Student: The target is an acyl-CoA thioesterase from Arcobacteraceae: MAKEKRDLPTKVKLTMLMTPSMANFSGVNVHGGEILKLLDQVAYACATQYCKTYVVTLSSDLVLFKNPIKVGSLVTFKAKINYTGTTSMEIGIKVISTDVKTKEKIHTNTCYFTMISVDENMKPKPVPKYIPITKKEKQRYKGALKRRKFRENLQNKS

The starting minibinder is: MSKLKVTYKDGDDDREINFGKDNGPTVTEENGWVVIHAKAPYPDPDVKNPSELVDYYFIIKKEYVKSIEEQ

All structures and binding effects discussed here are computed predictions, not experimental measurements.

Does N18A+F58Q leave binding intact?

Tutor: No, it is predicted to impair binding. Binder N18 makes a backbone hydrogen bond with target L154, which A18 only brushes. Binder F58 rests against target S59, whereas Q58 hydrogen bonds to target D61. The new polar contact may not repay the lost packing and backbone bond, but either substitution could be responsible. The starting sequence remains the working design.

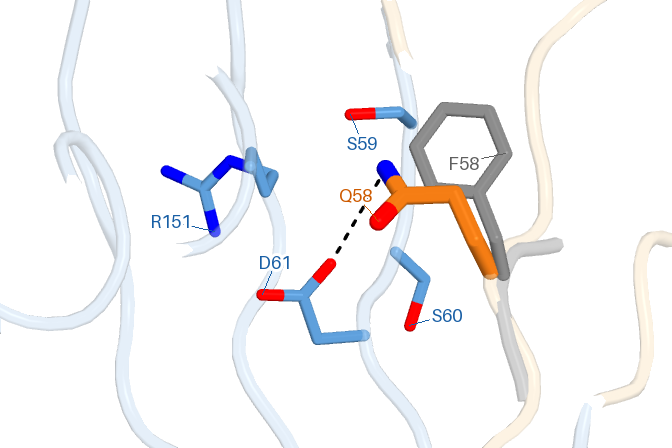
F58Q near target S59, S60, D61 and R151, with the old side chain gray, the new one orange and target residues blue. In every panel, a dashed line is a polar contact in that particular model; the text follows the consensus of the predictions, so the two can differ.

Student: Claim: the D12E+N31L variant is a better binder than the working design. Agree or disagree?

Tutor: Disagree; it is predicted to be about equal, so neither substitution is kept. Binder D12 forms a salt bridge with target K123, and binder N31 grazes target H31 and G33. Neither replacement holds a steady contact, suggesting that these loop interactions contribute little.

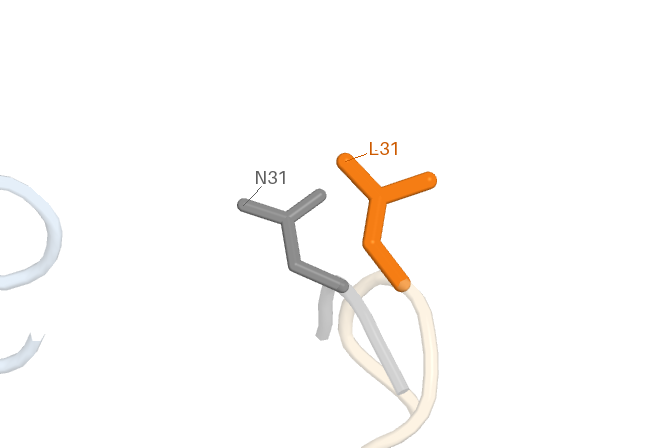
N31L, with the old binder laid onto the new pose and no target residue close enough to draw.

Student: Does W33F weaken binding?

Tutor: No, it strengthens predicted binding and joins the working design. On the binder's fourth strand, W33 lies against target L36, D40 and T57, while the smaller F33 only skims T57 in this model. Elsewhere, binder I17 and N18 gain packing against target R151 and Q155, though two salt bridges and a backbone hydrogen bond disappear. A smaller ring may let the binder settle differently, but the contacts do not clearly explain the gain.

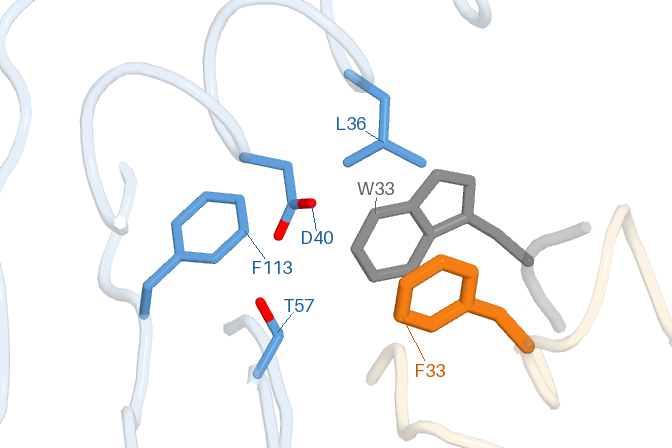
W33F beside target L36, D40, T57 and F113.

Student: Which direction does the affinity for the target move with Y42F?

Tutor: Upward, in the prediction, so F42 is carried forward. This binder loop residue keeps its contacts with target D61, V63, R147 and F150 and adds Y112. Binder D44 also gains a hydrogen bond to target Y112, and binder D46 a salt bridge to target K94. Removing the hydroxyl, which is costly to bury without a good partner, plausibly helps the ring and its loop fit.

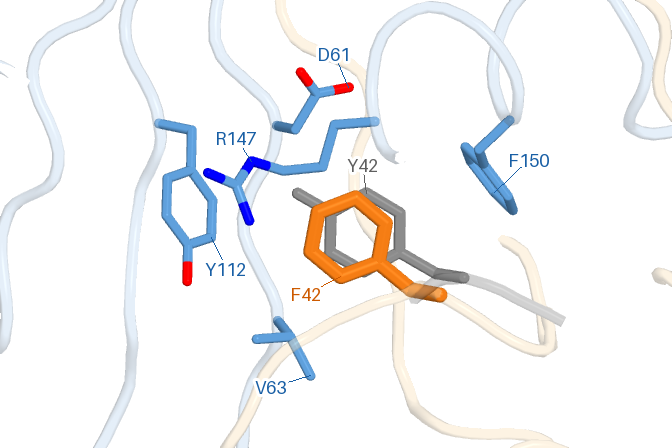
Y42F among target D61, V63, Y112, R147 and F150.

Student: Can you tell me whether Y56A improves or worsens binding to the target?

Tutor: It greatly worsens predicted binding, and Y56 stays. From the binder's fifth strand, this tyrosine hydrogen bonds to target D61 and presses against both D61 and F150. Alanine has neither the ring nor the hydroxyl. The variant cannot be placed reliably on the target, which suggests that Y56 is an anchor.

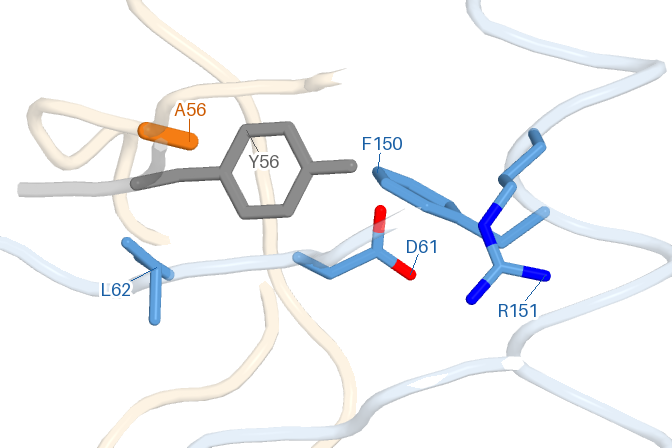
Y56A with target D61, L62, F150 and R151.

Student: Does F42L+I59M leave binding intact?

Tutor: No, modelled binding is severely impaired, and the pair is dropped. Of the five target residues around binder F42, leucine retains only F150. On the binder's fifth strand, M59 preserves isoleucine's packing with target L36, S60 and L62 and its backbone bond to S60. That points toward the lost ring as the cause, although this variant does not isolate it.

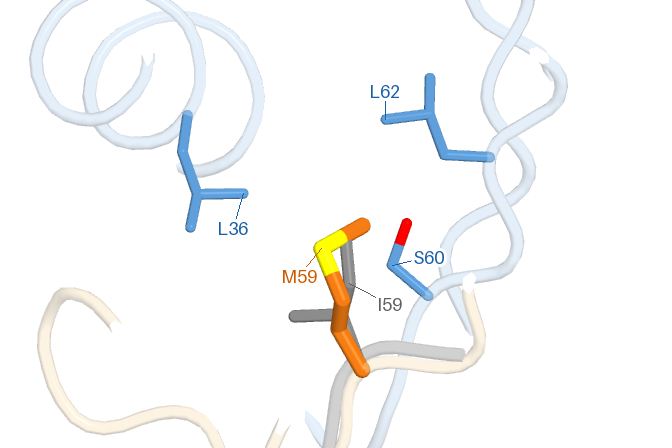
I59M beside target L36, S60 and L62.

Student: Claim: F42L+P43I binds better than the working design. Agree or disagree?

Tutor: Disagree; it is predicted to bind far worse, so the loop stays as it is. Binder L42 now has no lasting target contact, while I43 maintains proline's contacts with target K146, R147 and F150. Leucine again seems a poor stand-in for a broad, flat ring, though losing proline's rigidity could also hurt.

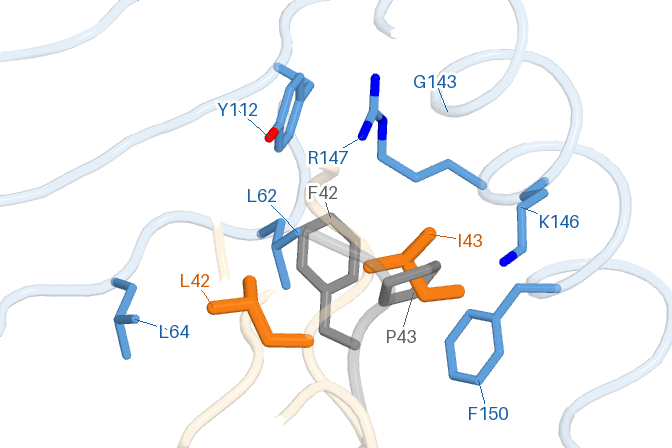
F42L+P43I with target residues including Y112, K146, R147 and F150.

Student: Does D46E+K61R weaken binding?

Tutor: Yes, it is expected to, and neither is kept. In the binder's loop, E46 retains aspartate's salt bridge to target K94 and its packing with F65 and H107. On the fifth strand, binder K61 sits against target T57 and makes a backbone hydrogen bond to target L58, but R61 has only glancing contacts. Despite the same charge, arginine's bulkier tip may disturb the strand pairing.

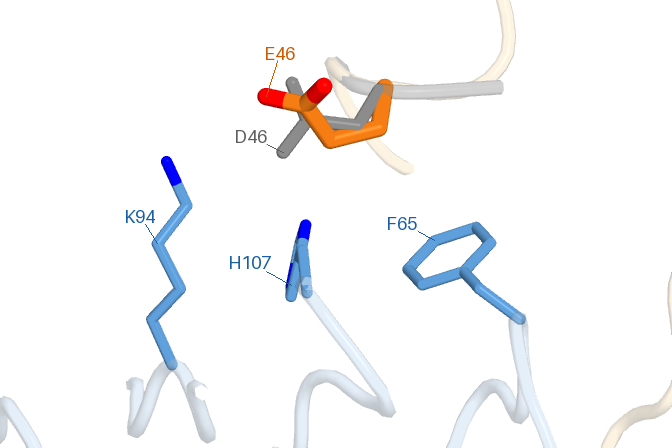
D46E near target F65, K94 and H107.

Student: Which way does affinity move with D46E alone?

Tutor: Nowhere; predicted affinity stays put, and D46 remains. The longer acid reaches the same target residues, F65, K94 and H107, although binder V47 loses touch with target F65. This implicates K61R in the previous variant's decline.

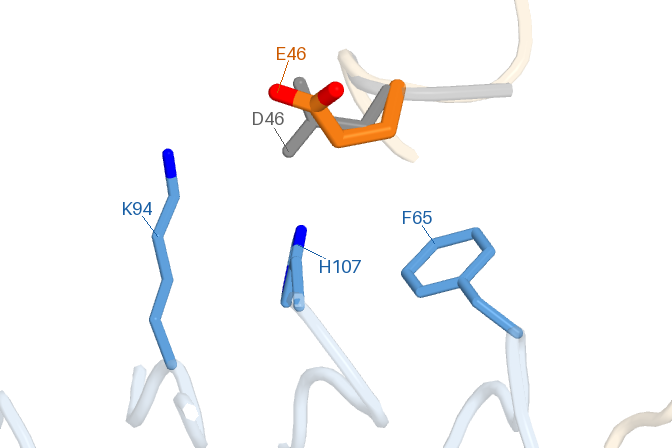
D46E alone, with target F65, K94 and H107.

Student: Does K3R+E16L improve or worsen binding?

Tutor: It worsens computed binding and is set aside. Binder K3, on the first strand, grazes target Q155, while R3 has no stable contact. On the second strand, E16L trades a faint contact with target R151 for one with Q155. Binder N18 also loses its backbone bond to target Q155, and binder F33 its packing with target T57, so the harm may be indirect.

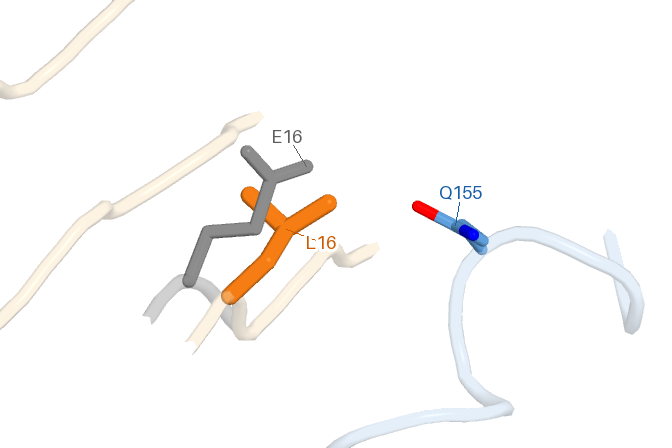
E16L near target Q155.

Student: Does I59A+E63R leave binding intact?

Tutor: Yes, and it is predicted to improve it, so both enter the working design. Binder A59 gives up isoleucine's packing with target L36, S60 and L62 but keeps the backbone bond to S60. In the following loop, binder R63 just reaches target M122, whereas E63 has no steady partner. Binder K61 regains a salt bridge to target D40, and binder Y8 its packing with target L58, while loop contacts with target Y112 and K94 are lost. A small side chain may help the strands settle together, but the credit cannot be divided between the substitutions.

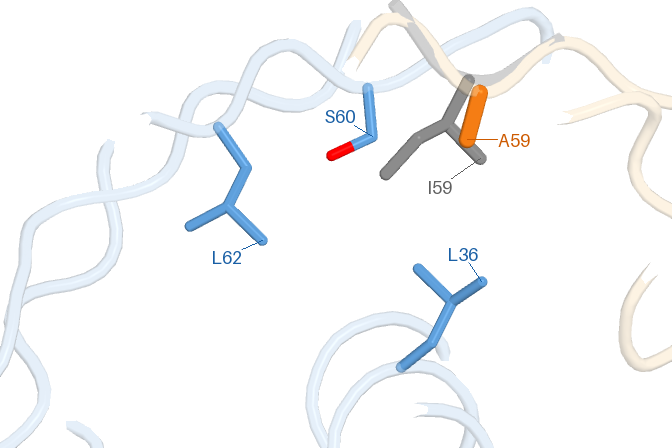
I59A beside target L36, S60 and L62.

Student: Claim: Y57A+Y64F makes a better binder than the working design. Agree or disagree?

Tutor: Agree, it binds better in the model, and both are carried forward. On the fifth strand, binder A57 keeps tyrosine's backbone bond to target L62 and its contact with L64, and now nestles against L62 too. In the loop beyond, binder F64 covers target V56 and L58 just as Y64 does. A methyl may fit better beside the leucines, and phenylalanine may suit its nonpolar patch, but neither is tested alone.

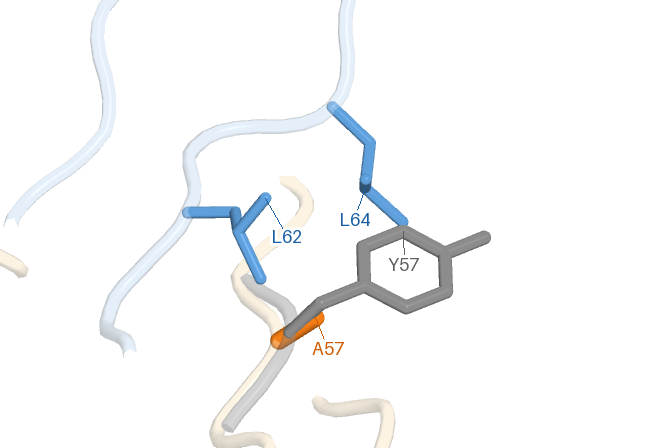
Y57A with target L62 and L64.

Student: Does F42A weaken binding?

Tutor: Yes, predicted binding weakens, so F42 stays. The binder's ring touches target D61, V63, Y112, R147 and F150, and alanine holds none of them. Neighboring binder P43 picks up target V63, apparently without making up the loss. This single substitution supports the idea that the site needs a large ring to fill it.

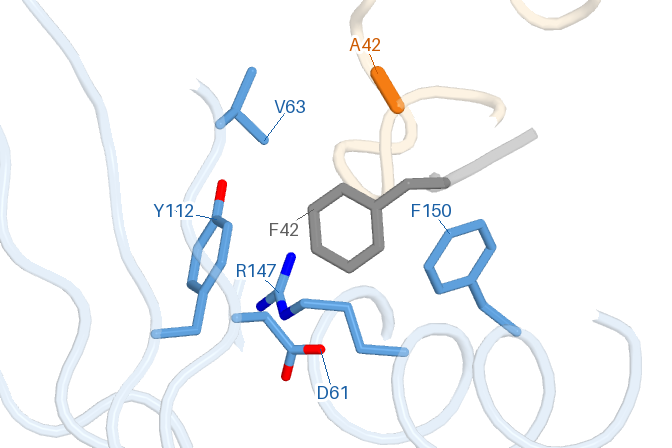
F42A among target D61, V63, Y112, R147 and F150.

Student: In the current working design, where does D46E take the affinity?

Tutor: Nowhere; computed affinity is about the same, and D46 is retained. Here binder D46 only skims target H107 and T110, and E46 only H107. With so little contact, an extra methylene seems to matter little.

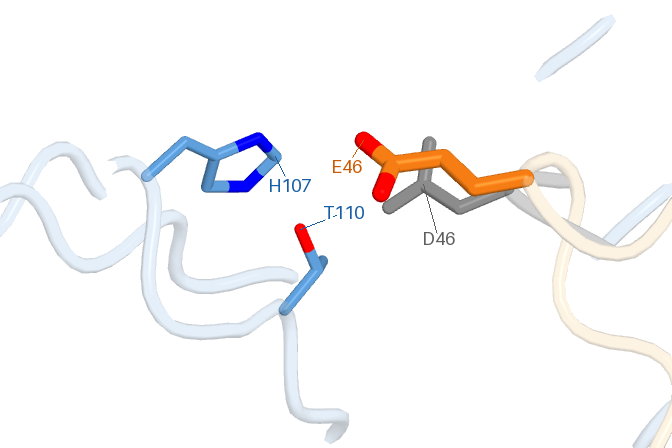
D46E near target H107 and T110.

Student: Can you tell me whether E16T+D46E improves or worsens binding?

Tutor: It worsens it in the prediction, so the pair is not adopted. Binder T16 makes a backbone bond to target N156, replacing a faint contact with R151, and binder E46 gains a salt bridge to target K94 and packing with H107. However, binder I17 and N18 lose their packing with target R151 and Q155. Since D46E alone looks neutral, E16T is the likelier cause, perhaps by shifting the second strand along the target helix.

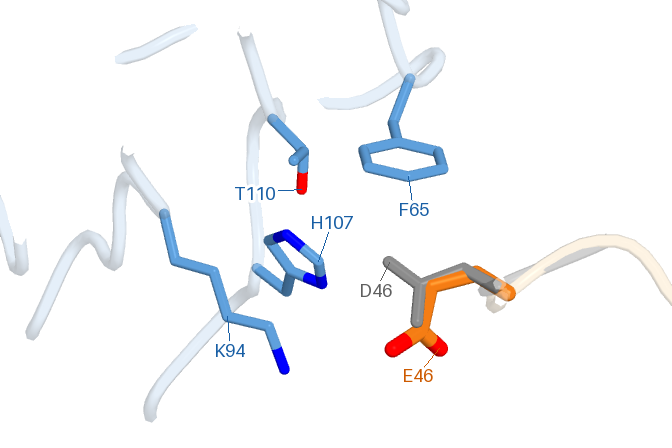
D46E with target F65, K94, H107 and T110.

Student: Does V35I+D46E leave binding intact?

Tutor: Yes, predicted binding is essentially untouched, and the working design is unchanged. On the fourth strand, binder V35 has no steady target contact, and the larger I35 only grazes target L36. Binder E46 rests more fully against target H107 than D46 does. Both additions appear too marginal to help.

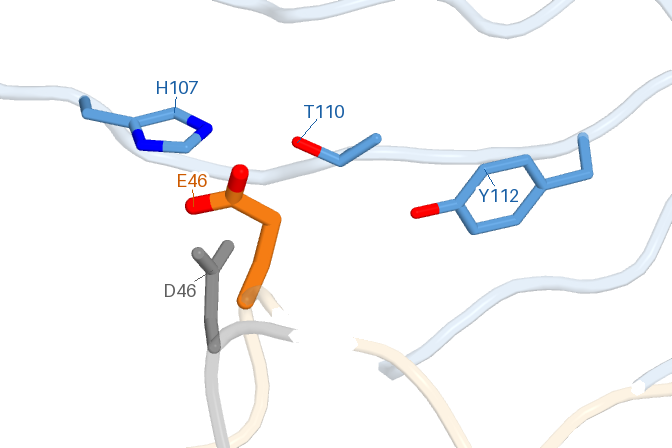
D46E beside target H107, T110 and Y112.

Student: Claim: the Y56I+A59L variant binds better than the working design. Agree or disagree?

Tutor: Disagree; it is expected to bind worse, and neither is kept. Binder I56 touches target V63 but loses tyrosine's hydrogen bond to D61 and its packing with D61 and F150. Binder L59 keeps the backbone bond to target S60 and adds packing with L36 and S60. Losing the tyrosine is a likely cause, given Y56A, though renewed bulk at position 59 may contribute.

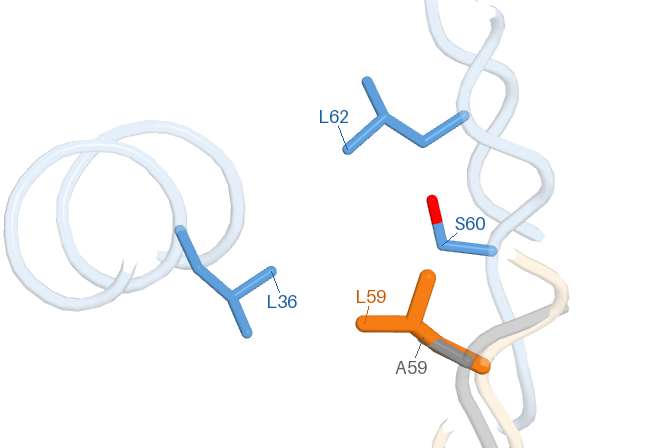
A59L near target L36, S60 and L62.

Student: Which design is best overall?

Tutor: The one carrying W33F+Y42F+Y57A+I59A+E63R+Y64F, which is predicted to bind far better than the start: MSKLKVTYKDGDDDREINFGKDNGPTVTEENGFVVIHAKAPFPDPDVKNPSELVDYAFAIKKRFVKSIEEQ

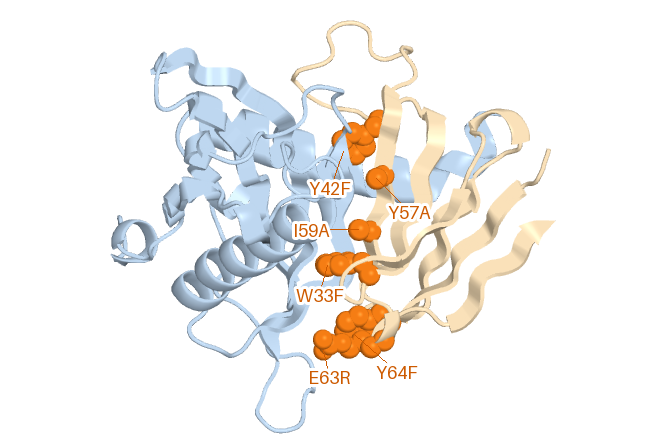
The final complex, with the target pale blue, the binder pale orange and side chains that differ from the start as orange spheres.

Student: What does this target want from a binder?

Tutor: The predictions favor a paired strand supported by aromatic anchors. The backbones of binder D55, A57, A59 and K61 hydrogen bond to target L64, L62, S60 and L58, respectively. Binder F42 and Y56 both span target D61 on that strand and F150 on a helix, with phenylalanine preferred at 42 and a hydrogen-bonding tyrosine at 56.

Around this core, they favor phenylalanine over tryptophan at binder position 33, lysine at 61 facing target D40, and nonpolar binder I17 and F19 against target L154. Alanines at binder positions 57 and 59, arginine at 63 and phenylalanine at 64 are also favored, though only as members of pairs.

The predictions argue against removing the rings at binder positions 42 and 56 and, less directly, against arginine at 61 or replacing E16. They show no benefit from lengthening the loop acids at 12 and 46. Extra contacts alone do not ensure better predicted binding here, and smaller side chains can do well when the anchors and backbone pairing survive.